# Nanobody replacements against a chitooligosaccharide deacetylase

The target was chitooligosaccharide deacetylase from Alphaproteobacteria.

Target sequence: MAEPPSDGASPLTGRVLLVSSAADIVLRPHEVILTFDDGPKPGTTDSIVKTLNAYGVKATFLMVGSMALRHPDIVRSVFLSGNTVGTHTFDHQDLSKLDPDAALDDIQRGEDAVRKALAPIGAEPSPFFRFPYLAQTKVLRADLTLSGRIALGAQLDSDDYFTSTPDRLLRRILKGLDRTGSGIILMHDIHARTAKMLPDLLQELEARGYTVVQLVYRDAPFLGVPLRTATNGTR

Starting nanobody, numbered sequentially along its chain: EVQLVESGGGLVQAGGSLRLFCAASGFTVSDDSIAWLRQAPGKRREWVALILPDGETRYADSVKDRFTISRDNAKNTVSLQMNSLKPEDTAIYFCARVTDDDKVLWGQGTQVTVSS

Backbone model:
């Protein structure tokens, strides 16, 4: 039975997952989180957001600070469309090769750039972050966690940075999902092939019974432990 | 069954010293990263000092060269030596365990008050 289109109630629209730590990111079978690194980029980021809106789903955009400074209007558009905005360093360096203080400074510079882009609309970046190349160290992960940041990994790397047709990219993602059954999908919103592929991916996810979960930060009084943010009573 | 219990807090005059202790049970302190954090009235909690399983230590800029984190594997404890204390160091101090999967577990905290 076909369900009629509705606001935020499409079969593909999943739950909002409120998290205060990486450990809170627990997906059910056939749940995916869509994530896009390296943007914003004119034309491709715009197209991806338009597609997400058409399918009633929200994604996480992990922006490079230098790109955010260059395209602050797109940063705001991504946020105003209801997507989660986090960060991806200032200039996409391999942080595992830096002194820890220099790495944390680069992360802060990236956050400051995205914060500057969002300031005119009174918004802040979420503390979601992904290491370039997924290249991390135990010290940096601990530092990020203790400062209230949430480092994201990925269960499925799309490899969308390799030159391929949109259809080959789609098949790679779907084959990876056959193996994992759920997970965070790592994509990059700077590639036209990714933007062109995305409508077909969302159609296939819907046909296969997947839902797209939106990752949203929940501020909590204790780092890494979810607590109610209201009074000590039930809310 | 995992617990962290802080002790050693109290009132101290500016310029003085204080040593905090964190007793762990249900896990081995050298297996995980252990941190001290603090929360001053009306402020967000901030990390202060960190010791990794391999013994590497890190400090927030505000306490560098004044505070020292150390670990006693035989007693399964972590301590924070606080020297040259300032009124700005007044806070509830928490010991925290940070696991490889980024879970943070902490105790109930111990109050440190630095009078001018």
């Amino acid at each position: 039975m076909a369900e009629p289109p509705s606001d935020g109630a499409s079969p593909l629209t999943g739950r909002v997952l409120l998290v205060s730590s990486a450990a809170d990111i627990v997906l059910r079978p056939h749940e995916v989180i869509l994530t896009f690194d390296d943007g914003p980029k004119p034309g491709t980021t715009d197209s991806i957001v338009k597609t997400l809106n058409a399918y009633g789903v929200k994604a996480t955009f992990l922006m490079v600070g230098s790109m955010a400074l260059r395209h602050p209007d797109i940063v705001r558009s991504v946020f105003l469309s209801g997507n989660t905005v986090g960060t991806h360093t200032f200039d996409h360096q391999d942080l595992s090769k830096l002194d820890p203080d220099a790495a944390l400074d680069d992360i802060q510079r990236g956050e400051d750039a995205v914060r500057k882009a969002l300031a005119p609309i009174g918004a802040e970046p979420s503390p979601f972050f992904r290491f370039p190349y997924l290249a991390q160290t135990k010290v940096l992960r601990a530092d990020l966690t203790l400062s209230g940041r949430i480092a994201l990994g990925a269960q499925l790397d799309s490899d969308d940075y390799f030159t391929s047709t949109p259809d080959r990219l789609l098949r790679r993602i779907l084959k990876g999902l056959d193996r994992t059954g759920s997970g965070i999908i790592l994509m990059h919103d700077i590639h036209a092939r990714t933007a062109k592929m995305l409508p077909d991916l969302l159609q296939e996810l819907e046909a296969r019974g997947y839902t797209v979960v939106q990752l949203v930060y929940r501020d909590a009084p204790f780092l890494g432990v979810p607590l109610r943010t209201a009074t000590n009573g039930t809310r | 069954e995992v617990q962290l219990v802080e002790s050693g807090g109290g009132l101290v005059q500016a310029g003085g010293s204080l040593r905090l202790f964190c007793a762990a049970s249900g896990f081995t302190v050298s297996d995980d990263s252990i941190a001290w954090l603090r929360q001053a009235p009306g402020k967000r909690r901030e990390w202060v000092a960190l010791i990794l399983p391999d013994g590497e230590t890190r400090y927030a800029d505000s306490v560098k060269d004044r505070f020292t984190i150390s670990r006693d594997n035989a007693k399964n404890t972590v301590s924070l030596q606080m020297n040259s204390l300032k009124p700005e160091d007044t806070a509830i101090y928490f010991c925290a365990r940070v696991t490889d999967d980024d879970k943070v577990l902490w105790g109930q905290g111990t109050q440190v008050t630095v009078s001018s």

Every structure and binding outcome described here was computed, not measured.

## Around binder position 58

Trial 1 made three replacements in the binder: A35Q, R58I and D102G. In the starting design, our first baseline, A35 rested on target L146. R58, in CDR2, formed salt bridges with target D101 and D143 and leaned on V139, while D102, in CDR3, paired with target R141 and touched A22 and T145. The set was predicted to be strongly deleterious. No reliable binding pose emerged, so we could not tell which change was responsible.

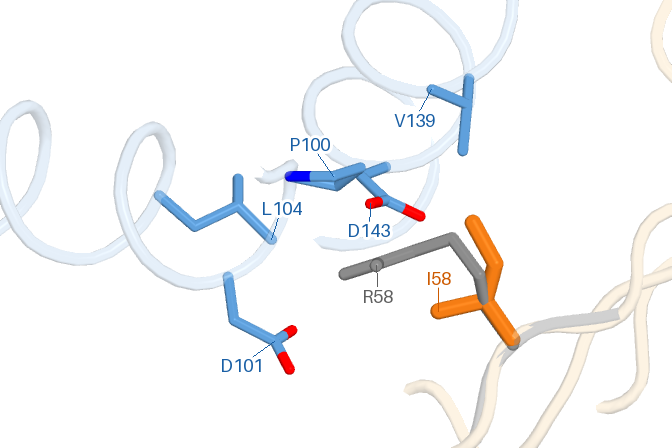
R58I laid onto the earlier design's pose near target D101, V139 and D143, with the old side chain gray, the new one orange and target residues blue. The close-ups each come from a single predicted structure, whose polar contacts are dashed; only those that persist from model to model count as bonds in the text.

Trial 2 combined E56W, at a CDR2 residue that grazed target V139, with R58D, at the arginine bridging target D101 and D143. The prediction was strongly deleterious, with no dependable pose. An aspartate facing those carboxylates might have been repelled, although the bulky tryptophan could also have contributed.

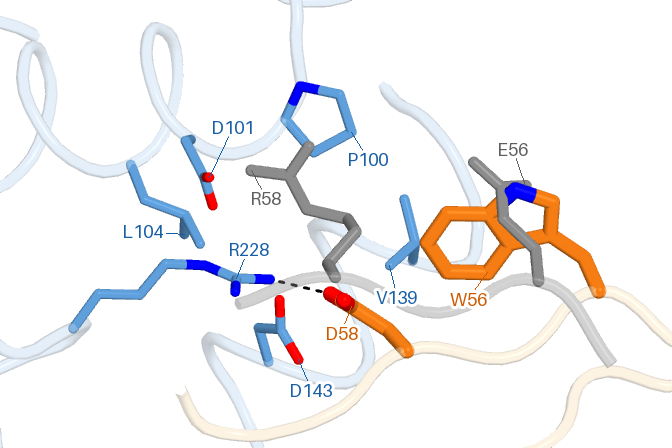
R58D and E56W, with target residues including D101, V139, D143 and R228.

In trial 3, S33D changed a CDR1 serine that brushed target A142, and D100S changed a CDR3 aspartate that just reached target R141. This pair was predicted to be highly deleterious, and the binder could not be placed with confidence. Such faint original contacts did little to explain the loss.

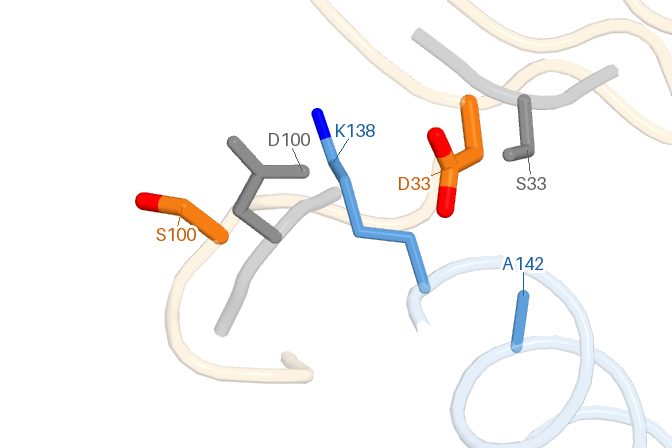
D100S and S33D, shown with target K138 and A142.

Trial 4 paired R58I, facing target D101 and D143, with V104T, at a CDR3 valine lying against target L223. Together they were predicted to be strongly deleterious. No convincing complex formed. Threonine kept valine's shape but added a hydroxyl, which may have suited a nonpolar contact poorly, though its effect could not be separated from that of R58I.

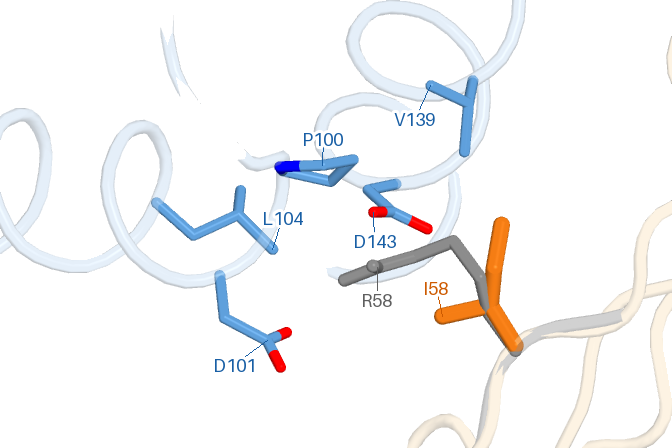
R58I overlaid on the earlier pose, among target P100, D101, L104, V139 and D143.

Trial 5 brought R58V to the salt-bridging arginine, along with D100Q and D101I in CDR3. Those two binder aspartates had only skimmed target R141 and A23, respectively. A strongly deleterious prediction followed, without a trustworthy pose. Valine, like isoleucine, branches close to the backbone, a shape that perhaps fitted position 58 badly.

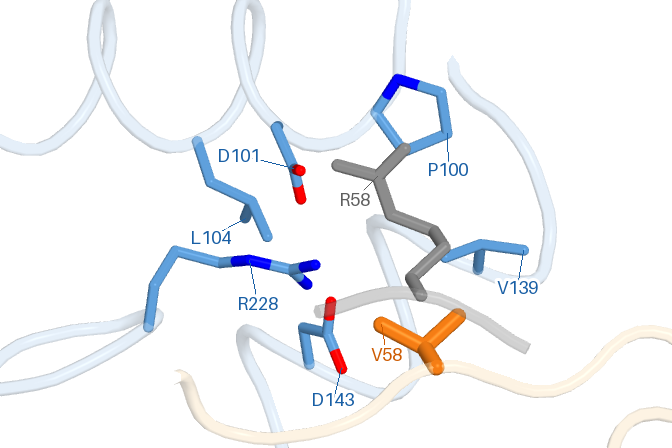
R58V, with target residues including D101, V139 and D143.

Trial 6 joined R58I, opposite target D101 and D143, to D100F, at the fringe of target R141. It was predicted to be highly deleterious and left the pose unresolved. Isoleucine at 58 had now fared poorly with three sets of partners, which cast suspicion on it without isolating it.

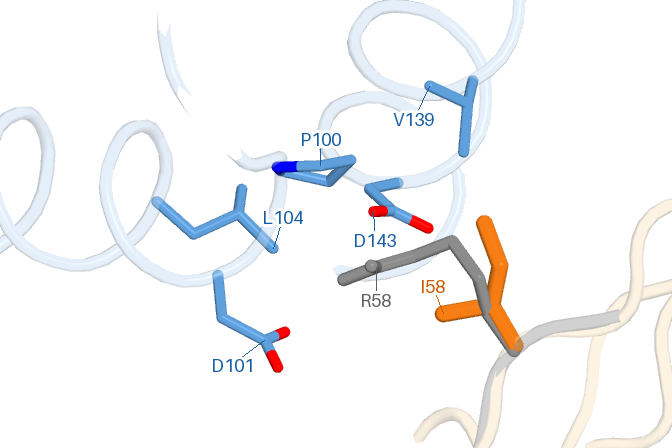
R58I placed on the earlier pose, beside target D101, V139 and D143.

## CDR3 beside target A22 and A23

Trial 7 introduced E56D, D101S and K103E. Binder E56 had grazed target V139, binder D101 had brushed target A23, and K103 had sat against that same alanine. The combination was predicted to be beneficial, and all three replacements entered the baseline.

D56 made no lasting target contact, S101 lightly met target A22, and E103 still lay against A23 despite its reversed charge. Other changes appeared in the framework. Binder R44 gained a hydrogen bond to the backbone of target A220, and W106 traded its packing on target L223 for hydrogen bonds to the backbone of L223 and V225. The benefit may therefore have been indirect, and no single replacement could claim it.

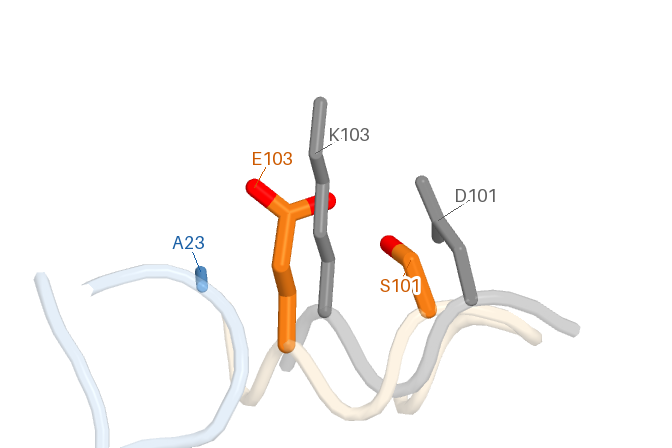
K103E and D101S, shown with target A23.

## CDR1 and CDR2 along the helix bearing target V139

Trial 8 tried D32Y, at a CDR1 residue with no persistent target contact, and L52F, at a CDR2 leucine nestled against target K138 and V139. The pair was predicted to be strongly deleterious relative to the new baseline. No reliable pose was found. A rigid ring may have been too large for the leucine's place, but the tyrosine remained a possible cause.

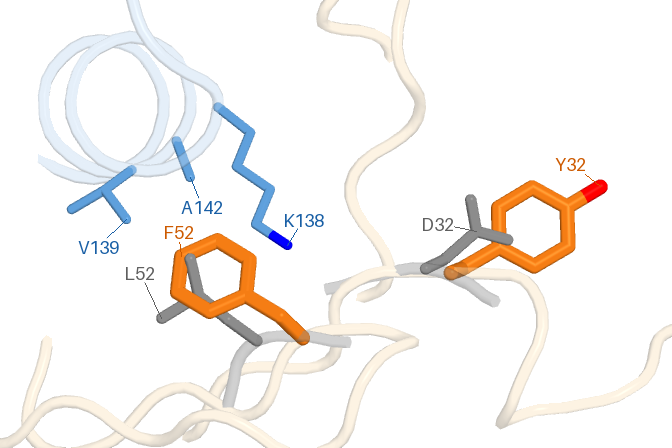
L52F and D32Y, with target K138, V139 and A142.

Trial 9 combined S33I and R58A. Binder S33 had lightly touched target K138 and A142, and R58 still held its salt bridges to target D101 and D143. The prediction was strongly beneficial, and this design became the baseline.

I33 now packed against target A142 and A58 against V139, and the binder shifted. Its framework W47 gained contact with target P100 and D143, and L37 with target L146. Meanwhile, binder A35 left L146, and V2 and L4 left target L227.

So the arginine's salt bridges were dispensable, at least in this setting. Plausibly, a small alanine let the binder settle against the helix in a way that isoleucine, valine or aspartate had not, while I33 supplied nonpolar surface. Those earlier variants had different partners and a different baseline, however, so the credit belonged to the pair.

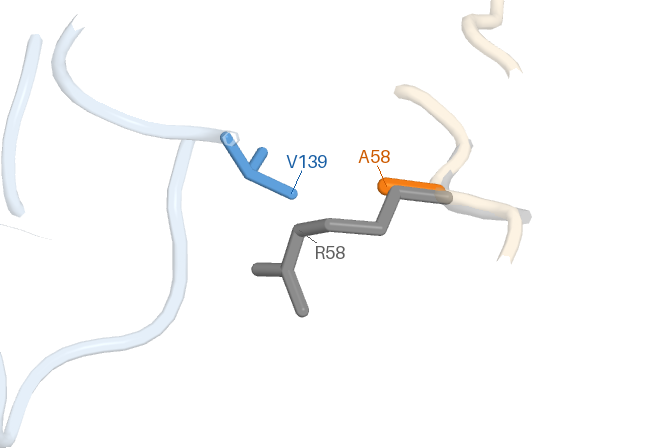
R58A beside target V139, with the old binder laid onto the new pose.

## Around target R141 and L146

Trial 10 made I33Y, D102A and L105R. Binder I33 had rested on target A142, D102 had touched target A22 and formed a salt bridge with R141, and L105 had no steady partner. These changes were predicted to be highly deleterious, and no credible pose remained. Alanine could not keep the charge pair, and tyrosine may have crowded A142; either could have mattered.

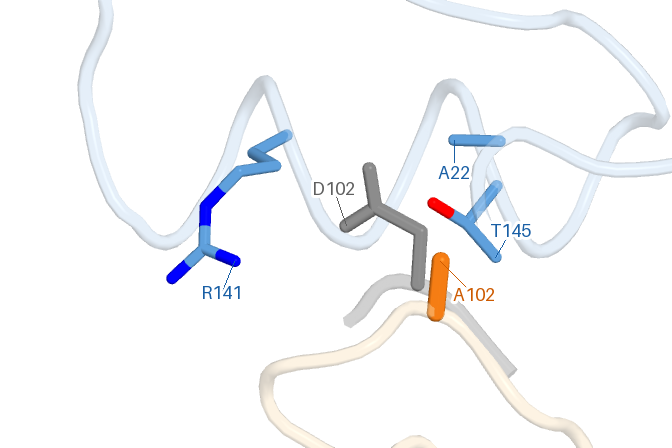
D102A, with target A22, R141 and T145.

Trial 11 changed neighbors in CDR3 with V104G and L105E. In this baseline V104 lay against target L146, while L105 made no consistent contact. The result was predicted to be deleterious, though less so than trial 10. G104 only skimmed target T145 and L146, and E105 found no stable partner. The pose moved, bringing binder A96 onto target L146 and V98 onto A142, but this apparently did not make up for the valine's lost packing.

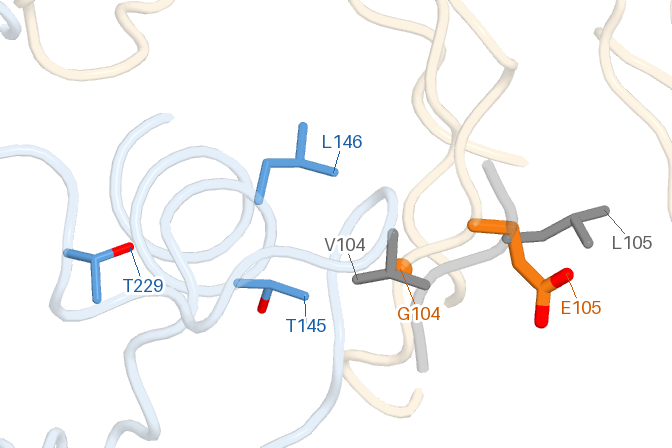
V104G and L105E, with target T145, L146 and T229.

Trial 12 placed histidines through L50H and D102H. L50, in CDR2, had pressed on target V139, and D102 had paired with target R141. A strongly deleterious effect was predicted, with the binder's placement uncertain. Histidine, polar and mostly uncharged, was probably a poor substitute for a greasy leucine, a negative aspartate, or both.

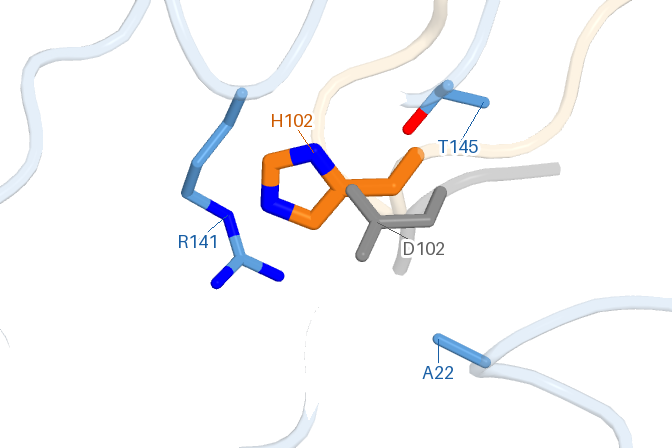
D102H, shown with target A22, R141 and T145.

Trial 13 comprised L52R, S101Y and D102E. Binder L52 had leaned on target K138 and V139, S101 had grazed target A22 and A23, and D102 had bridged to target R141. This set was predicted to be highly deleterious and gave no dependable pose. Arginine near K138 might have been repelled, although the other two replacements also added bulk.

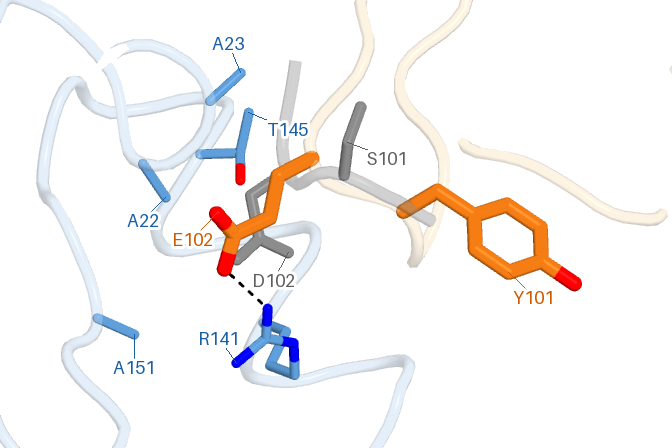
D102E and S101Y, with target residues including A22, A23 and R141.

Trial 14 added one carbon to each of two side chains: D102E, where aspartate had met target A22 and R141, and V104I, where valine had met target L146. The pair was predicted to be strongly deleterious. E102 kept the salt bridge but lost the packing against A22 and R141, while I104 lay against target T145 and L146. These contacts only partly explained so large a loss, but they suggested that fit mattered here as well as charge.

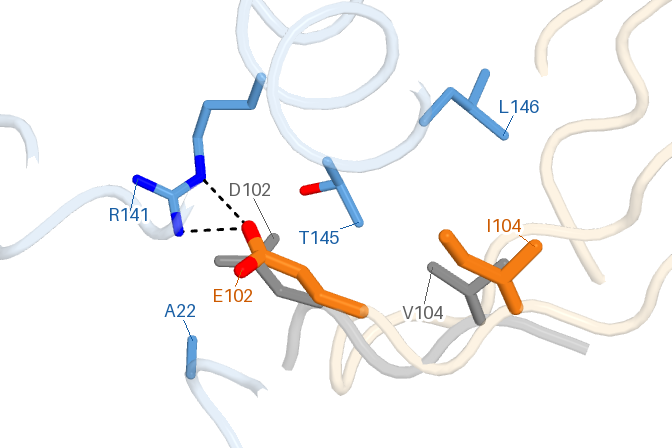
D102E and V104I, with target A22, R141, T145 and L146.

Trial 15 combined L50W, at the leucine on target V139, with D102E, at the partner of target R141, and L105I, at a residue without steady contact. The prediction was strongly deleterious, and no pose could be trusted. Tryptophan may have overfilled the space beside the helix, and the longer acid at 102 was again a suspect.

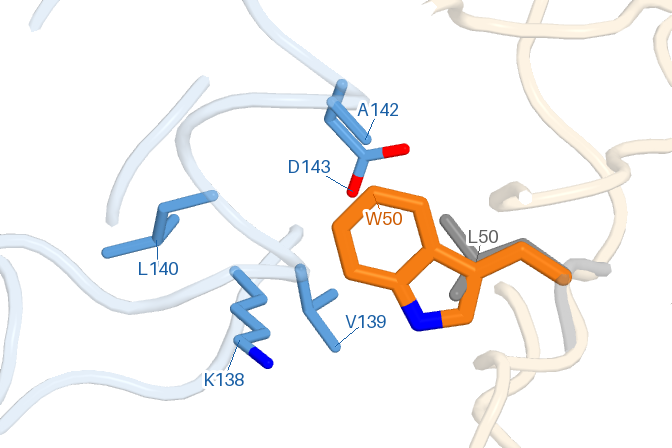
L50W laid onto the earlier pose, along target K138, V139, L140, A142 and D143.

## The interface as a whole

The best design came from trial 9 and carried S33I, E56D, R58A, D101S and K103E. Together these were predicted to be strongly beneficial relative to the start, with moderate confidence in the modelled interface.

Final sequence: EVQLVESGGGLVQAGGSLRLFCAASGFTVSDDIIAWLRQAPGKRREWVALILPDGDTAYADSVKDRFTISRDNAKNTVSLQMNSLKPEDTAIYFCARVTDSDEVLWGQGTQVTVSS

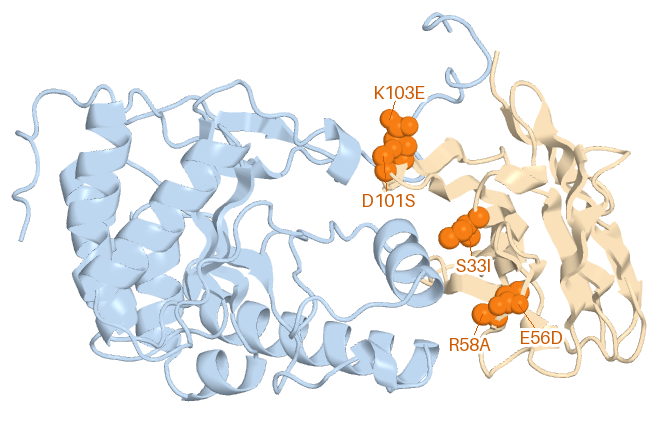
The whole final complex, with the target pale blue, the binder pale orange and side chains that differ from the start as orange spheres.

What did this target want? The predictions favored modestly sized nonpolar side chains along its helix: binder I33 on target A142, L50, L52 and a small A58 around V139, and V98 and V104 on L146. The framework contributed too, with L37 and W106 on target L146, W106 also on F222, and W47 against P100, D101 and D143. At binder position 102, they favored a short acid, aspartate, paired with target R141.

The predictions disfavored designs with aromatic or charged residues at binder positions 33 or 52, histidine or tryptophan at 50, branched or acidic residues at 58, or any tested departure from D102 or V104. Because every replacement came with others, these preferences were inferences from combinations.